The target is a membrane-bound inhibitor of c-type lysozyme from Roseobacteraceae, possibly one domain of the full protein. Its binding site spans strands and adjoining loops that mix charged, polar and aromatic side chains.

Target sequence: MNTLAFKSTLLAAALTCGASVAAAGTLRCLAQEQCRGDAEAMCAPSSLEIEVRKQNGYNRLWIDKQGPYSADYSLEGSDKRWRVEAFGGQHRLDLKADGQFVYLGNRGKRYSGQCEGQV

Starting 66-residue minibinder: LELVNPRELSNEELVERIKEIDALMWATGLSFTQVAQRYGWSYQDIREVHERMARAGNEEAYDYFV

In silico complex, binder last:
């Protein structure tokens, strides 16, 4: 009995579902709320989408399906941070270990929600 | 609301359309791109709107995008 052939068959089947690699190379964030200013009374629902990919060693973001924008990545303890120049300003995506995110846009505009996947 | 092709708008007219889109974003929870697409702007139109306002340095429009 050739155990190598059996193991190779299992690996090939698993690898042919390589679309699951998207979790290793793609982070997808969906906002639930948008807020403006410091007051919580200026919040509303949101459907803003943000996608993060690492391509050729570069961190790239699509924000509201616009992009790619090149981003500077840093690790702040367990939190991940991307800084990007987009839409005429300096923007930032912060991701917590539990998948919650905050995206800071122009003039203190904030989006928050949940991300899935990883980069 | 049906959006006129942004290439037909002056910068001042485009800012007013962007404000209308922003009001709908608040009312519906949709993003700028989602609202604009539902009313006739292509992805390319939306990209050009963002780039045009950035090139113009139009700070007012910046507040309504992201």
């Amino acid at each position: 009995m050739n155990t190598l052939a059996f193991k190779s068959t299992l690996l090939a089947a698993a690898l042919t579902c390589g679309a699951s690699v998207a979790a290793a190379g793609t982070l997808r964030c969906l906002a639930q709320e948008q807020c403006r200013g410091d007051a919580e009374a200026m919040c509303a629902p949101s459907s803003l989408e943000i996608e993060v990919r690492k391509q050729n060693g570069y961190n790239r973001l699509w924000i509201d399906k616009q992009g790619p924008y090149s981003a500077d990545y840093s690790l702040e303890g367990s939190d991940k941070r991307w800084r990007v120049e987009a839409f005429g300003g300096q923007h930032r995506l912060d991701l917590k270990a539990d998948g919650q995110f905050v995206y800071l846009g122009n003039r203190g505009k904030r989006y928050s929600g949940q991300c899935e996947g990883q980069v | 609301l049906e959006l006129v092709n942004p290439r037909e708008l002056s910068n001042e007219e485009l800012v007013e359309r962007i404000k209308e889109i922003d009001a709908l974003m608040w009312a519906t929870g949709l993003s700028f791109t989602q609202v604009a697409q539902r009313y006739g702007w292509s992805y390319q139109d939306i990209r050009e709107v963002h780039e045009r306002m950035a090139r113009a340095g139009n700070e007012e429009a910046y507040d309504y995008f992201v």

All structures here are predicted, and every binding outcome is computed from their interfaces rather than measured. Each step modifies the current lead, initially the starting design, and is compared with it.

Step 1 makes Y62K and Y64F. Binder Y62 lies against target G88 and hydrogen-bonds through its backbone to target N106, while binder Y64 grazes target K109. Predicted affinity increases, and this design becomes the lead. K62 keeps those contacts and adds a hydrogen bond to the G88 backbone, and F64 rests against target R107. Either gain could contribute.

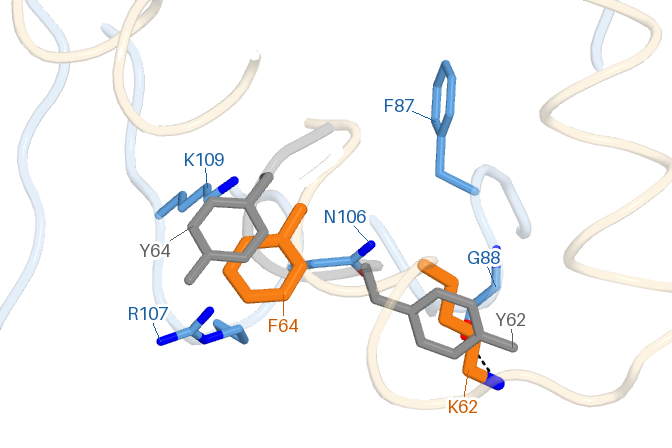
Y62K and Y64F near target G88, N106, R107 and K109, with old side chains gray, new ones orange and target residues blue. Only one of the repeated predictions is pictured each time, with dashes for its possible hydrogen bonds; the text counts only contacts that most of the models share.

Step 2 makes F64Y and V66I. Binder F64 contacts target R107, and the terminal V66 sits among target L48, F87, H91, Y103 and Y111. Predicted binding is about the same, so the lead stands. I66 adds contact with target D64 while Y64 only skims R107 and K109, changes that may offset each other.

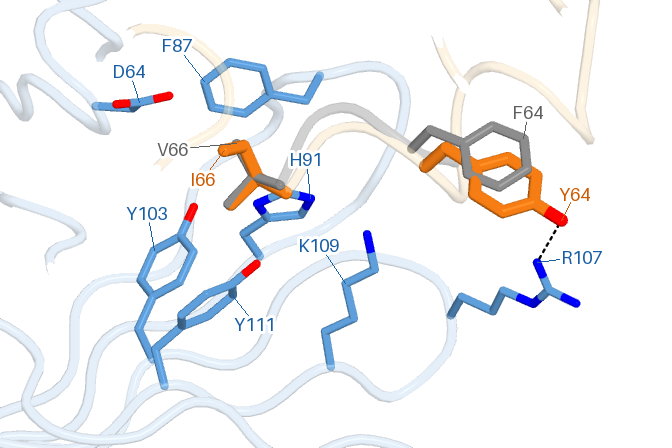
V66I and F64Y with target D64, F87, Y103, R107 and Y111.

Step 3 introduces I46A and F65L, where the binder contacts target Q66 and F87, respectively. The computed verdict is worsened binding, and both are dropped. A46 hardly reaches Q66, L65 leaves F87, and binder V66 loses target Y103 and Y111. New polar contacts, including salt bridges to target R107, apparently cannot replace this packing.

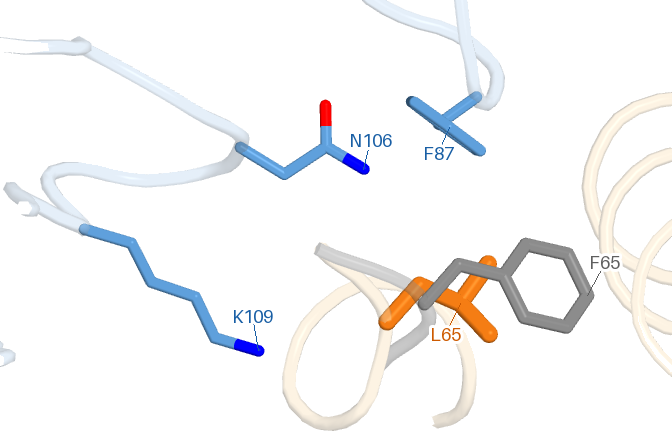
F65L beside target F87, N106 and K109.

Step 4 combines G29Q and Y43W. Binder G29 forms backbone hydrogen bonds with target S47, and Y43 lies against target K65. The modelled complex shows severely impaired binding, and the lead stays. W43 retains K65, whereas Q29 meets target P45 but loses the backbone-to-backbone bond with S47. Glycine may permit a loop shape that glutamine disfavors, although W43 could share responsibility.

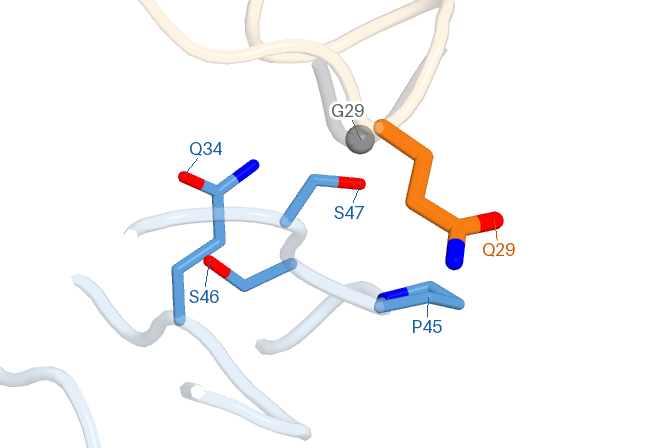
G29Q beside target P45, S46 and S47.

Step 5 makes S31G and R47K. Binder S31 touches target L48 and hydrogen-bonds to target D64, while binder R47 brushes target Q66. The predicted change is a large decrease in binding, so neither is kept. K47 remains peripheral, and G31 loses both of serine's interactions. The missing hydroxyl and a floppier loop are plausible causes.

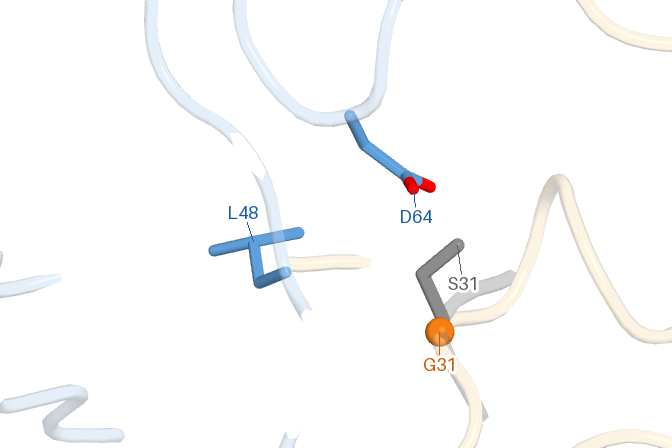
S31G near target L48 and D64.

Step 6 introduces D22E and H50Q. Binder D22 forms salt bridges with target R36 and K109, and H50 contacts target Q66 and F87. Predicted affinity decreases relative to the lead, which is retained. E22 pairs only with K109, and Q50 touches only F87. Glutamate preserves the charge, but its extra length may misplace the carboxylate.

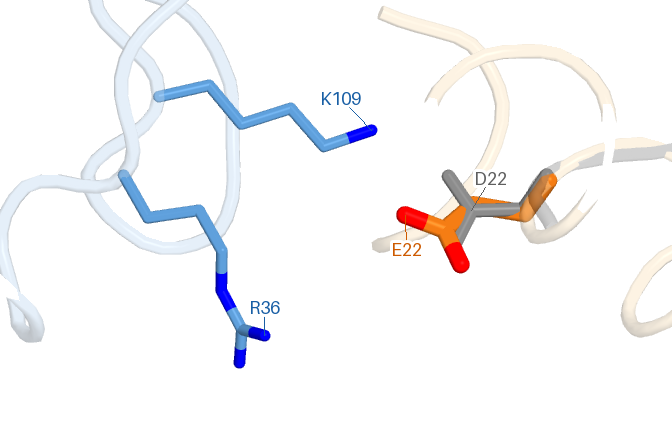
D22E with target R36 and K109.

Step 7 makes H50Y and V66Q, altering the binder histidine against target Q66 and F87 and the valine in the target's aromatic pocket. Computed binding is essentially unchanged, as is the lead. Y50 keeps both contacts. Binder Q66 gives up target H91, Y103 and Y111 but hydrogen-bonds to target D64, which may compensate.

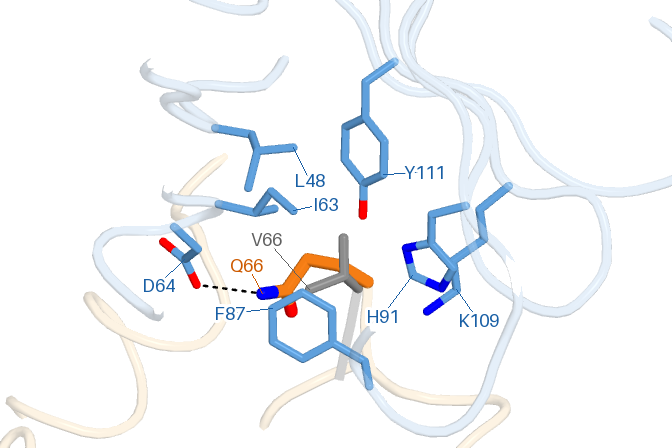
V66Q among target L48, D64, F87, H91 and Y111.

Step 8 pairs D22K with F65N. Binder D22 bridges target R36 and K109, and F65 rests on target F87. The prediction is much worse binding, and both are discarded. K22 makes no stable contact, probably because it brings positive charge to a positive patch. N65 still meets F87 but offers less nonpolar surface.

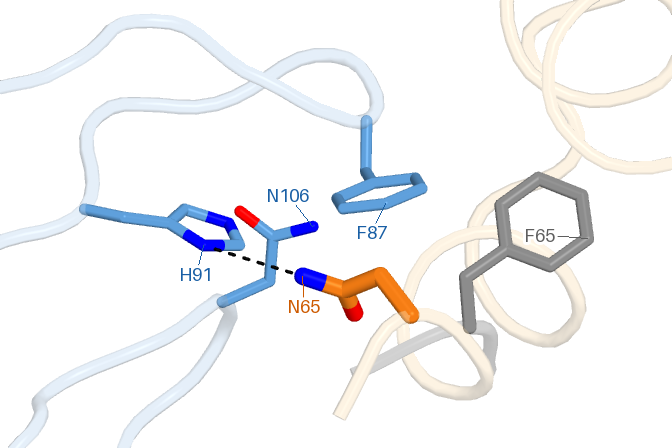
F65N near target F87, H91 and N106.

Step 9 makes M25K and W26R. The backbone of binder M25 hydrogen-bonds to target Q34, and W26 covers target Q34, R36, M42, C43 and A44. The modelled complex binds far more weakly, leaving the lead in place. K25 bonds to Q34 but approaches target K109, R26 approaches R36, and binder D22 loses its salt bridges. Repulsion and loss of the broad indole surface probably combine.

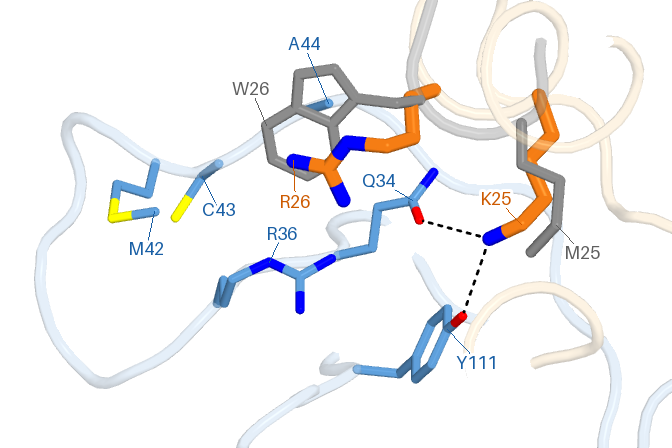
W26R and M25K with target Q34, R36, M42, C43 and A44.

Step 10 introduces H50R and V66F, again at the binder histidine beside target Q66 and F87 and the valine in the pocket. The computed change is a decrease in binding, and neither is adopted. R50 hydrogen-bonds to target Q66, while F66 trades target L48, Y103 and Y111 for I63 and Y69. The ring may be too bulky to sit as valine does.

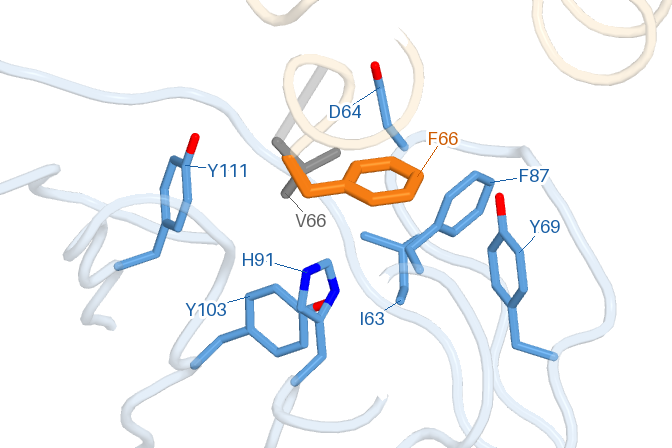
V66F among target I63, Y69, F87, Y103 and Y111.

Step 11 makes R47H and F64Y. Binder R47 lightly touches target Q66, and F64 lies against target R107. Predicted affinity increases, giving a new lead. H47 stays marginal, Y64 grazes target K109, and binder D63 gains a salt bridge to R107. That bridge may help, but it also appears in designs that do not improve, so the contacts explain little.

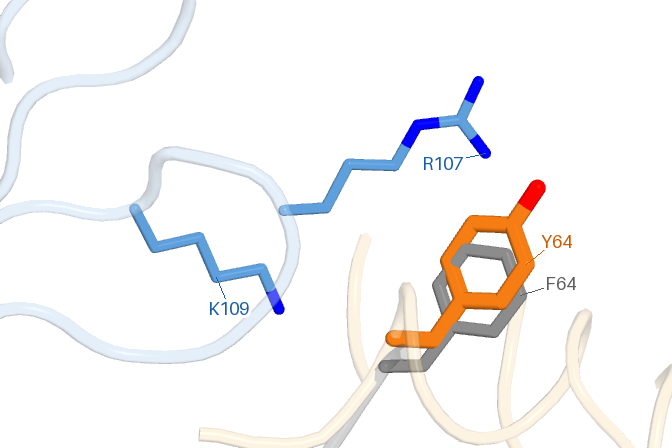
F64Y near target R107 and K109.

Step 12 combines T33R and Y43I. Binder T33 hydrogen-bonds to the side chain and backbone of target D64, and Y43 contacts target K65. Predicted binding is weaker, and the lead holds. R33 forms salt bridges with target E49 and D64 but crowds the like-charged K65, which I43 scarcely reaches. Repulsion and lost packing may outweigh the new bridges.

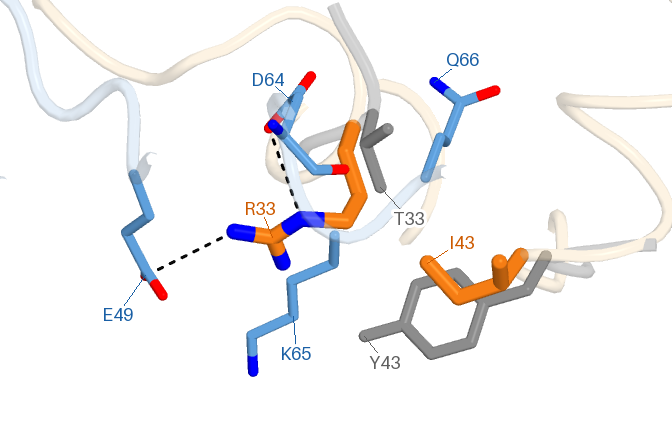
T33R and Y43I with target E49, D64 and K65.

Step 13 makes I18L and V66I. Binder I18 has no stable target contact, while V66 touches target L48, F87, Y103 and Y111. The computed verdict is improved binding, and this design takes the lead. L18 remains outside the interface. I66 adds target D64 and further backbone bonding to target N106, and binder E59 engages target R107. Isoleucine may fill the pocket better, but V66I brought no net gain in step 2, so L18 or the surrounding sequence may matter.

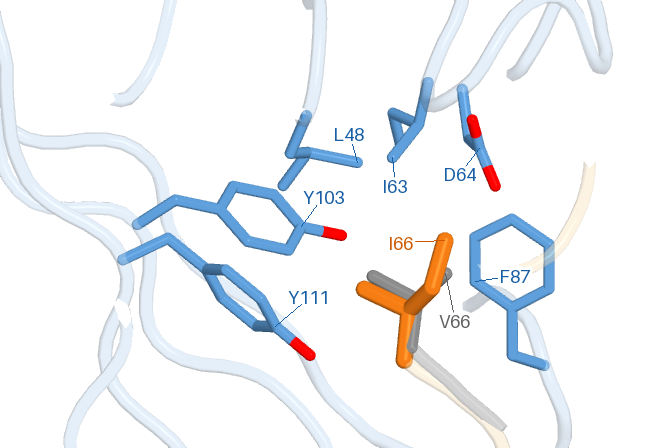
V66I among target L48, D64, F87, Y103 and Y111.

Step 14 introduces Q34L and I66V. Binder Q34 skims target S47, and I66 occupies the pocket with its backbone bonded to target N106. The modelled complex shows impaired binding, so both are rejected. L34 stays peripheral, while V66 keeps the pocket contacts but loses the N106 bonds. This supports isoleucine here without isolating its effect.

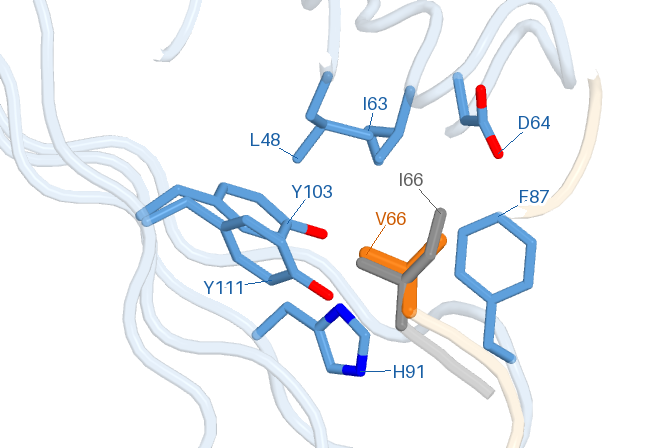
I66V among target L48, F87, H91, Y103 and Y111.

Step 15 makes E59H and Y64F. Binder E59 holds target R107 through a salt bridge and a backbone hydrogen bond, and Y64 grazes target K109. The predicted change is a steep drop in binding, and the lead remains. H59 has no lasting contact, and F64 only brushes R107 and K109. Since F64 occurs in an earlier lead, the lost acid is the likelier cause.

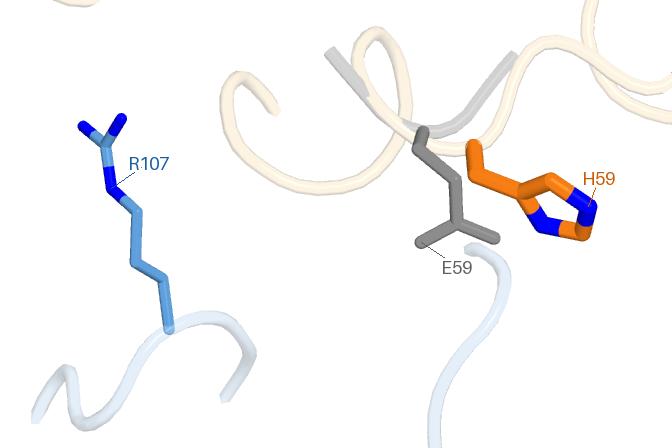
E59H near target R107.

Step 16 pairs D22T with T33V. Binder D22 bridges target R36 and K109, and T33 hydrogen-bonds to target D64. Predicted affinity falls sharply, and neither is kept. T22 hardly contacts R36, while V33 lies against target D64 and Q66 with only its backbone bond remaining. Valine resembles threonine in shape but lacks the hydroxyl, so both substitutions probably remove useful polar interactions.

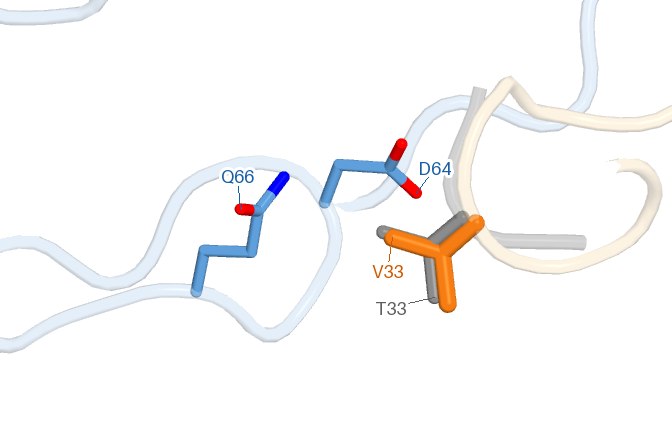
T33V beside target D64 and Q66.

The best design overall comes from step 13 and carries I18L, R47H, Y62K and V66I, with position 64 restored to tyrosine. Its interface is confidently modelled, and it is predicted to bind far better than the starting design.

Final sequence: LELVNPRELSNEELVERLKEIDALMWATGLSFTQVAQRYGWSYQDIHEVHERMARAGNEEAKDYFI

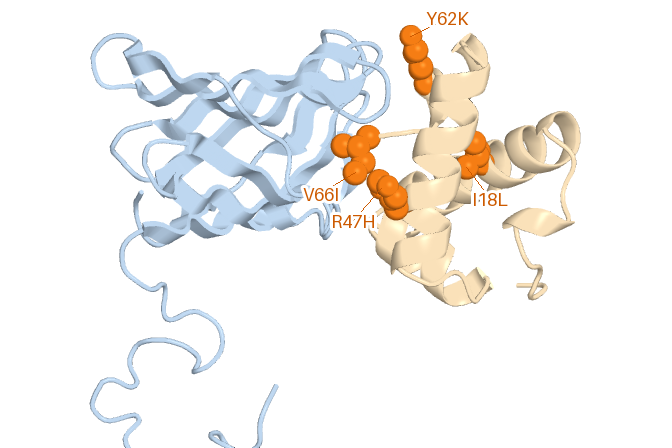
The final complex, with the target pale blue, the binder pale orange and side chains that differ from the start as orange spheres.

Because substitutions come in pairs, preferences at single positions are inferences. The predictions favor acidic binder residues facing the target's basic side chains: aspartate at 22 for R36 and K109, and E59 and D63 for R107. They favor a broad aromatic, W26, over target M42, C43 and A44, glycine at binder 29 against target S47, and small hydroxyl-bearing residues at binder 31 and 33 for target D64.

Binder Y43 and I46 supply packing against target K65 and Q66, rings at binder 50 and 65 suit target F87, and binder K62 reaches the target G88 backbone. At binder 66, isoleucine is preferred for the pocket of target L48, F87, Y103 and Y111, with its backbone bonded to N106, although glutamine appears tolerable alongside H50Y. The predictions argue against positive charge at binder 22, 25, 26 or 33, a bulky ring at 66, and trimming the side chains that provide packing or hydrogen bonds.